# Single substitutions in a nanobody against an HxlR-family regulator

The target was an HxlR-family DNA-binding transcriptional regulator from Amycolatopsis.

Target sequence: MRSTIDLLGRRWTLRIIWELSSSPAGFREMQRRCGNMSSSVLSSRLTELIGARLVAGDAGRYRLTPLGEELVRALQPLQEWNAKWEDELHA

Starting nanobody, numbered sequentially along the chain: QVQLQESGGGLVQAGGSLRLSCAASGTISSIVQMGWYRQAPGKEREFVAAIFDDGLRMYADSVKGRFTISRDNAKNTVYLQMNSLKPEDTAVYYCAVQEFDREYLSAKQYWGQGTQVTVSS

Here is the predicted structure of the unmutated complex.
């Protein structure tokens, strides 16, 4: 659990994983999807995600690996909790 | 540890070309990214280009279309082909390598000593 927190708790990391769960993206497209994140920051986050085997490059695009897809599925209870939380905020 | 050796800098006329090389040695199995930054006098160091171990390439907008990054995985060497050089490309160019540190799950950056590129008008 500590390794998961250390990795996923870095700024932009969960955002990148989430964006790639929707569709693969190239480097510039990822920057745009993530609010024009700097090239230096995106570069480091991709290095970390590729090293952690959650992301891979293919044909000029980044995509989640099968392990990265498993991580997204493991986060589903958090998504369900978030939906309830947003309902409370808008009540 | 990773050791970096740059080469290929020099003086060139505007419109000319240069090719930079950077060879990595040492504990190189964890290298995920190799690339280049540059620093002109009185300016901050800026990103130029990078290539990941899967072949995906990145470029700063200021060099896109003029510079090409490539990598020889067998030699652990990154190259920067610089075409259509302009006086504003004058800078010290630094090789930059990122490895994945498994202990901290983080990128670890290594820098070369730098090589001077001077573009005269």
């Amino acid at each position: 659990m500590r390794s998961t927190i250390d990795l996923l708790g870095r700024r932009w990391t969960l955002r990148i994983i989430w964006e790639l769960s929707s569709s693969p993206a190239g480097f510039r497209e990822m920057q745009r999807r993530c609010g024009n994140m700097s090239s230096s920051v995106l570069s480091s986050r991709l290095t970390e995600l590729i090293g952690a085997r959650l992301v891979a490059g293919d044909a000029g695009r980044y995509r989640l690996t099968p392990l990265g897809e498993e991580l997204v599925r493991a986060l589903q209870p958090l998504q369900e909790w978030n939906a309830k939380w947003e309902d409370e905020l808008h009540a | 540890q990773v050791q970096l050796q740059e080469s290929g800098g020099g003086l060139v006329q505007a419109g000319g070309s240069l090719r930079l090389s950077c060879a990595a040695s040492g504990t190189i199995s964890s290298i995920v990214q190799m690339g280049w930054y540059r620093q002109a006098p009185g300016k901050e160091r800026e990103f130029v280009a990078a290539i990941f171990d899967d072949g995906l390439r990145m470029y700063a907008d200021s060099v896109k279309g003029r510079f090409t990054i490539s990598r020889d995985n067998a030699k652990n060497t990154v190259y920067l082909q610089m075409n259509s050089l302009k006086p504003e490309d004058t800078a010290v160019y630094y090789c930059a390598v990122q490895e994945f540190d498994r202990e901290y799950l983080s990128a670890k950056q290594y820098w070369g000593q730098g090589t001077q590129v001077t573009v005269s008008s």

All structures and binding effects described here were predicted by computation, and none was measured.

## Round 1: Leu56→Met

The starting design was the first template, the best design so far against which a substitution was judged. Its Leu56, in CDR2, lay against Gly60 and Tyr62 of the target. According to the structural model, Leu56→Met increased binding, and the variant became the template.

Methionine kept both partners and also reached the target's Gly57 and Arg61, while the nanobody's Gln33 gained a hydrogen bond to the backbone of target Ser43. Glycines leave the main chain exposed, and a long, flexible side chain could probably settle along this strand and loop more easily than branched leucine.

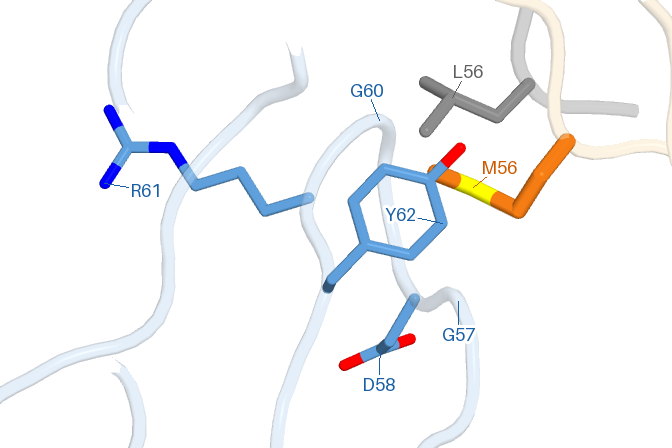
Leu56→Met beside target Gly57, Gly60, Arg61 and Tyr62, with the old side chain in gray, the new one in orange and target residues in blue. Throughout, dashed lines are the polar contacts of just the one model drawn; the description keeps to bonds found in a majority of the models.

## Round 2: Phe100→Tyr

Phe100, in CDR3, rested on the target's helical residues Glu48, Gly51 and Ala52. The modeled complex suggested that Phe100→Tyr loosened binding relative to the template, which was retained.

The variant could not be placed reliably, so its contacts were unknown. Glycine and alanine offer a ring a shallow surface with no polar side chain, and the added hydroxyl may have lacked either room or a partner.

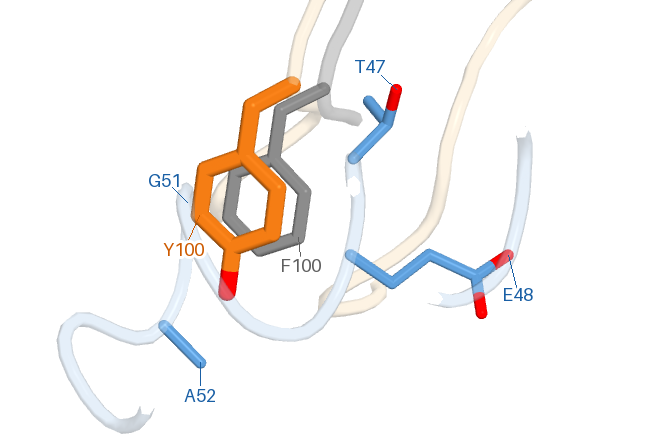
Phe100→Tyr with target Thr47, Glu48, Gly51 and Ala52.

## Round 3: Gln98→Asp

Gln98, in CDR3, hydrogen-bonded to the target's Ser44 and Thr47 and also leaned on the threonine. Gln98→Asp was predicted to be detrimental to binding and was discarded.

No dependable binding geometry emerged. Aspartate is shorter than glutamine and may have covered less of the helix, while bringing a charge that is costly to shield from water.

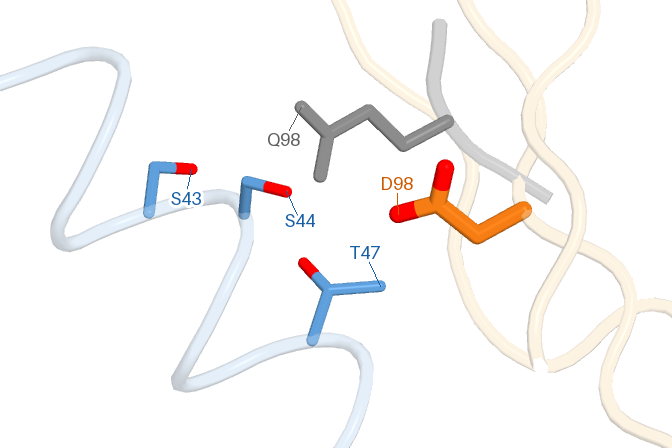
Gln98→Asp with target Ser43, Ser44 and Thr47.

## Round 4: Ser106→Thr

Ser106, in CDR3, only grazed the target's Arg10 and Glu48. According to the structural model, Ser106→Thr left binding essentially unaffected, and serine stayed.

Threonine did form a hydrogen bond to Glu48. Such a bond often just replaces one to water, which may explain why an additional contact brought no clear benefit.

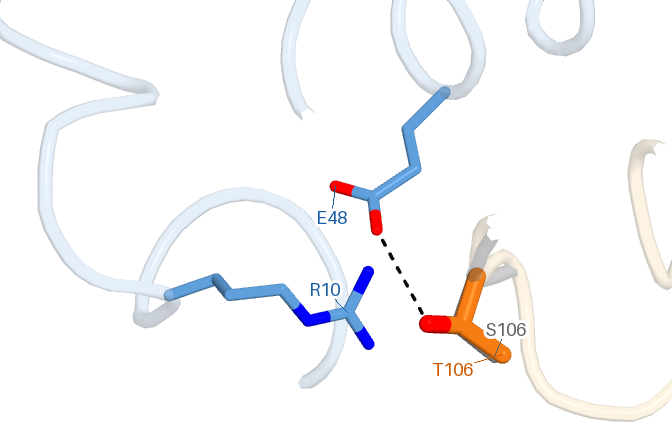
Ser106→Thr with target Arg10 and Glu48.

## Round 5: Phe52→Asn

Phe52, in CDR2, touched the target's Leu46, Thr47, Ile50 and Tyr62, a largely hydrophobic group. The modeled complex suggested that Phe52→Asn loosened binding greatly, and the template stood.

The variant's position on the target was uncertain. A small polar amide would be a poor cover for this patch, giving up hydrophobic contact while finding few partners of its own.

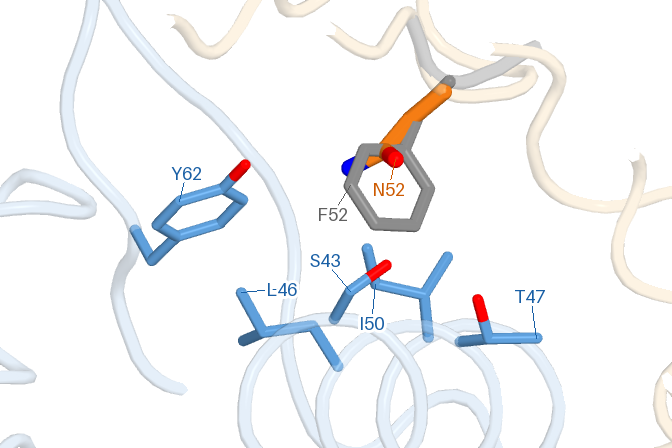
Phe52→Asn, overlaid on the template's pose, with target Leu46, Thr47, Ile50 and Tyr62.

## Round 6: Gln98→Phe

This substitution put an aromatic ring in place of the CDR3 glutamine that bonded to target Ser44 and Thr47. Gln98→Phe was likely beneficial for binding, by the prediction, and the variant became the template, carrying Met56 with it.

The ring lay across the target's Ser43, Ser44 and Thr47, and the surrounding contacts shifted. In the nanobody framework, Tyr37 gained contact with target Ser39 and a hydrogen bond to Ser43, and Arg45 formed a backbone hydrogen bond with Ser39. Meanwhile the nanobody's Gln33 lost a hydrogen bond to Ser43, its Phe47 left Ser39, and its Phe52 left Leu46.

The glutamine's hydrogen bonds thus appeared dispensable. Serine and threonine present carbon as well as hydroxyls, and broad coverage of these small residues may have been worth more, although the framework contacts could also have contributed.

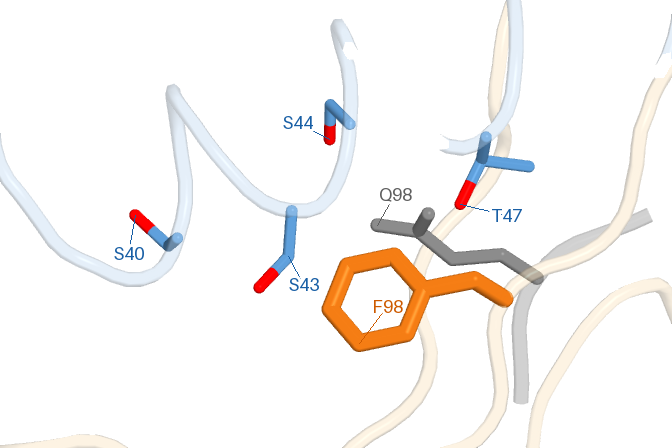
Gln98→Phe with target Ser40, Ser43, Ser44 and Thr47.

## Round 7: Phe100→Val

In the new template, Phe100 of CDR3 lay over the target's Glu48 and Gly51. According to the structural model, Phe100→Val decreased binding sharply, so phenylalanine was kept.

The prediction did not settle on a trustworthy arrangement. Valine is nonpolar but short, and it probably could not reach across the flat surface at Gly51 as a ring could.

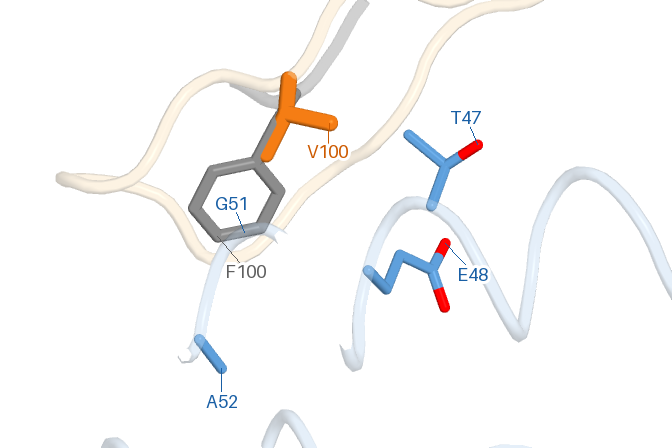
Phe100→Val, overlaid on the template's pose, with target Glu48, Gly51 and Ala52.

## Round 8: Phe98→Val

The nanobody's Phe98 spanned target Ser43, Ser44 and Thr47. The modeled complex suggested that Phe98→Val weakened binding severely, and the ring remained.

The valine variant had no well-defined placement. Both short residues tried here, one charged and one nonpolar, had fared worse than the longer residues they replaced. The position therefore seemed to need reach and surface area, which hydrophobicity alone could not supply.

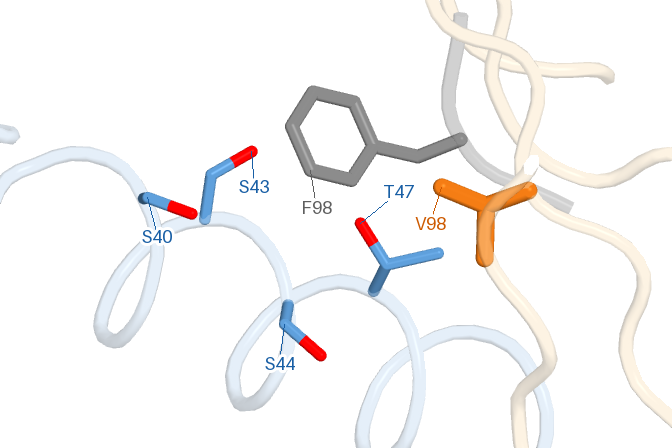
Phe98→Val with target Ser40, Ser43, Ser44 and Thr47.

## Round 9: Ala107→Trp

Ala107, in CDR3, sat against the target's Ser44, Thr47 and Glu48, with a backbone hydrogen bond to the glutamate. Ala107→Trp was predicted to be highly detrimental to binding and was not adopted.

The model could not seat this variant with any certainty. Where a methyl group already meets the helix, an indole probably has no room, and pushing the loop away would also endanger the backbone bond.

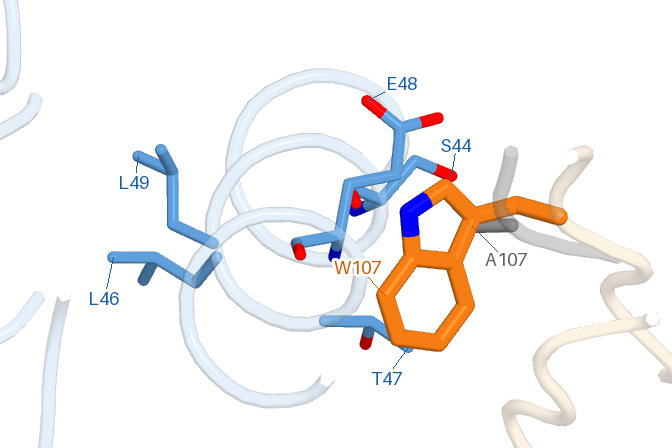
Ala107→Trp, overlaid on the template's pose, with target Ser44, Thr47 and Glu48.

## Round 10: Phe52→Asp

By this stage, Phe52 of CDR2 contacted the target's Ile50 and Tyr62. According to the structural model, Phe52→Asp greatly decreased binding, leaving the template in place.

As with asparagine, no reliable complex was obtained. The neutral amide and the charged carboxylate had both fared badly, which pointed to polarity or lost nonpolar contact beside Ile50, more than to charge alone.

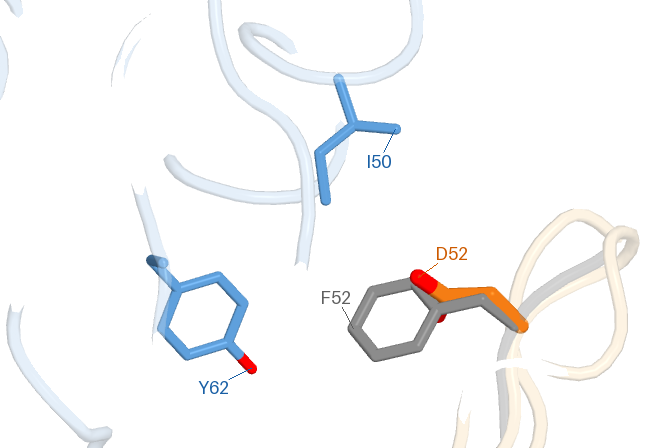
Phe52→Asp, overlaid on the template's pose, with target Ile50 and Tyr62.

## Round 11: Phe100→Tyr

Tyrosine was tried again at CDR3 position 100, now alongside Phe98, where the existing ring touched target Glu48 and Gly51. The modeled complex suggested that Phe100→Tyr loosened binding here too, and it was set aside.

This time the variant could be placed, and tyrosine met the same target residues as phenylalanine. The contacts therefore did not explain the loss. A cost of accommodating the hydroxyl remained plausible, given the same outcome on both templates.

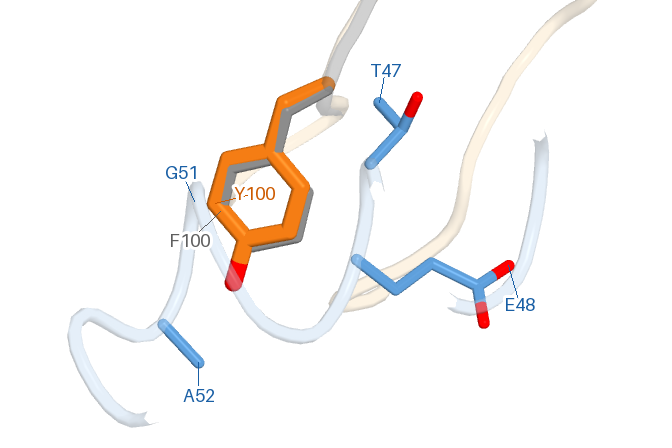
Phe100→Tyr with target Thr47, Glu48, Gly51 and Ala52.

## Round 12: Gln109→Asp

Gln109, in CDR3, made a hydrogen bond to the target's Ser44. Gln109→Asp was expected from the model to be strongly detrimental to binding, so glutamine was retained.

How the variant would sit remained unresolved. The shorter aspartate may have fallen short of the serine, and its charge may have been unwelcome near a helix bearing Glu48. This single substitution could not separate length from charge.

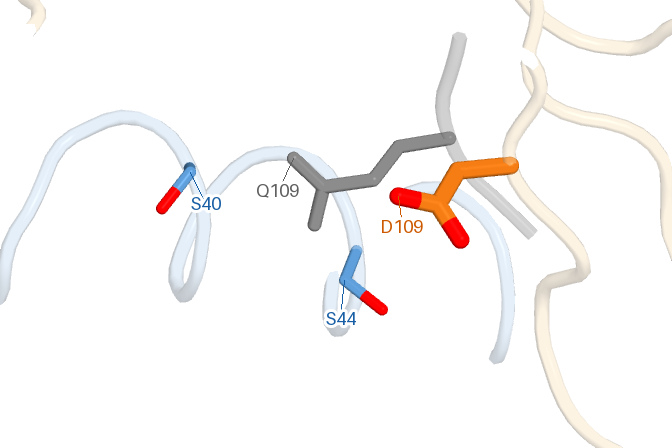
Gln109→Asp with target Ser40 and Ser44.

## Round 13: Phe52→Ile

Here a branched aliphatic side chain replaced the CDR2 ring that touched target Ile50 and Tyr62. According to the structural model, Phe52→Ile increased binding. The variant became the template, with Met56 and Phe98 preserved.

Isoleucine kept the contact with Ile50 but gave up Tyr62, which instead formed a hydrogen bond with the nanobody's Gln33. Taken with the asparagine and aspartate results, this suggested that position 52 needed hydrophobic character but not a ring. The more compact side chain may have left space for Gln33 to approach the tyrosine.

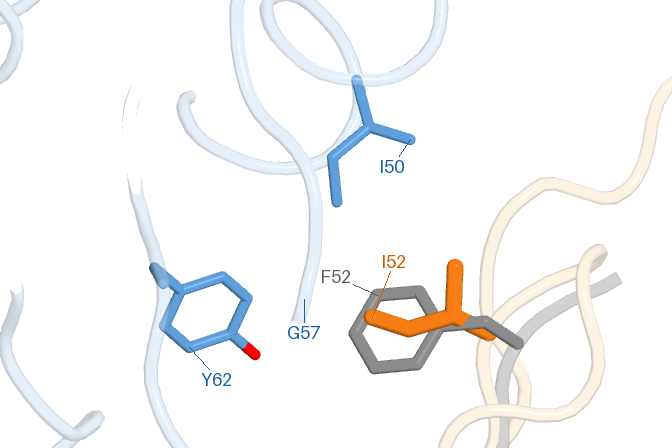
Phe52→Ile with target Ile50, Gly57 and Tyr62.

## Round 14: Lys108→Ile

Lys108, in CDR3, had no persistent contact with the target. The modeled complex suggested that Lys108→Ile did not appreciably change binding, and lysine stayed.

Isoleucine found no lasting partner either. The side chain probably faced away from the target, where exchanging a charge for a hydrophobic group would matter little.

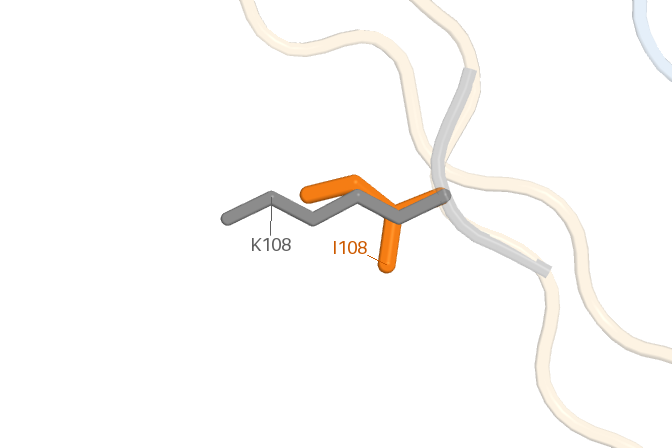
Lys108→Ile, with no target residue near enough to be drawn.

## Round 15: Tyr104→Ser

Tyr104, in CDR3, engaged the target's Arg10 through a backbone hydrogen bond. Tyr104→Ser was predicted to be about neutral for binding, and the template was unchanged.

Serine preserved the bond. Because the link ran through the main chain, the large ring could apparently be removed at little cost.

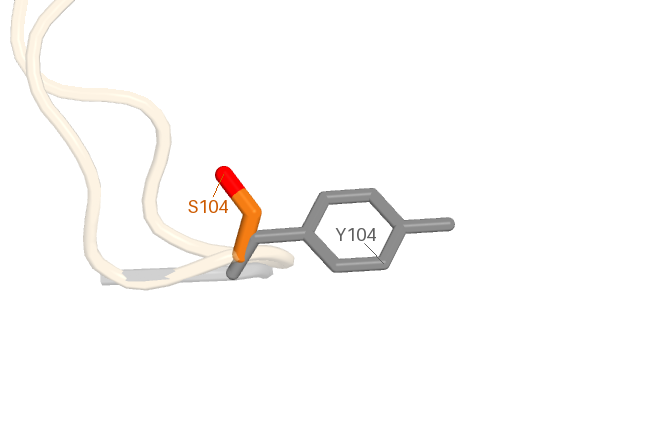
Tyr104→Ser, with no target residue near enough to be drawn.

## Round 16: Leu105→Glu

Leu105, in CDR3, also made a backbone hydrogen bond with target Arg10, and in addition it rested against Ser3. According to the structural model, Leu105→Glu decreased binding markedly, and leucine was kept.

No credible placement was found. Unlike its neighbor at 104, this side chain appeared to matter. Leucine probably fitted against the target's N-terminal helix, where a carboxylate would be costly to bury despite the arginines nearby.

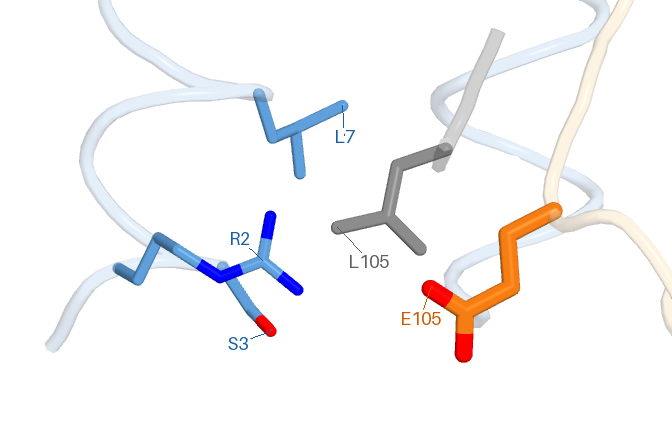
Leu105→Glu, overlaid on the template's pose, with target Arg2, Ser3 and Leu7.

## The resulting design

The best design overall came from round 13 and combined Leu56→Met, Gln98→Phe and Phe52→Ile. It was predicted to bind far better than the starting nanobody, although its modeled interface was only moderately certain.

Final sequence: QVQLQESGGGLVQAGGSLRLSCAASGTISSIVQMGWYRQAPGKEREFVAAIIDDGMRMYADSVKGRFTISRDNAKNTVYLQMNSLKPEDTAVYYCAVFEFDREYLSAKQYWGQGTQVTVSS

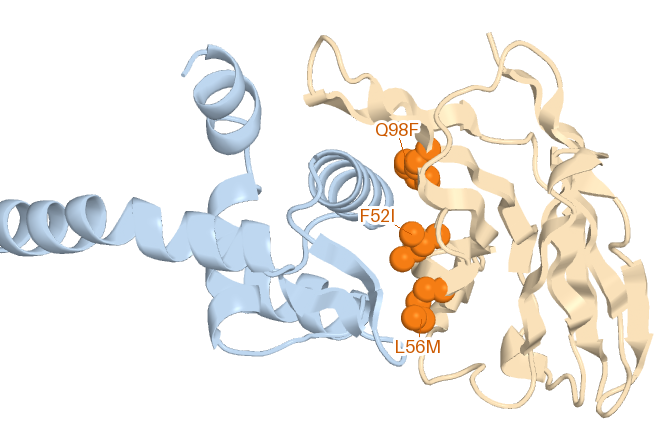
The final complex, with the target in pale blue, the nanobody in pale orange and the side chains that differ from the start as orange spheres.

## What the target wants from a binder

The predictions favored close, shape-matched coverage of the target's helical surface from Ser39 to Ala52. In the nanobody's CDR3, that meant phenylalanine at 98 over target Ser43, Ser44 and Thr47, phenylalanine at 100 over Glu48, Gly51 and Ala52, and a small residue at 107. Gln109 supplied a hydrogen bond to Ser44, and Leu105 lay against Ser3. In CDR2, the preference was for a compact hydrophobe at 52 against target Ile50 and a flexible methionine at 56, which ended beside Gly57 and Asp58.

Other nanobody residues supported the modeled interface but were never varied, among them Val32 and Gln33 of CDR1, Met58 of CDR2, and the framework's Tyr37, Arg45, Phe47 and Trp111. Positions 104, 106 and 108 tolerated the substitutions tried, without clear gain.

The predictions argued against short side chains at 98 and 100, a tyrosine hydroxyl at 100, small polar residues at 52 and a bulky ring at 107. Acidic residues were disfavored wherever they were introduced, at 52, 98, 105 and 109. Although this surface was rich in serine and threonine, the substitutions predicted to improve binding all placed a nonpolar side chain of suitable size against the target.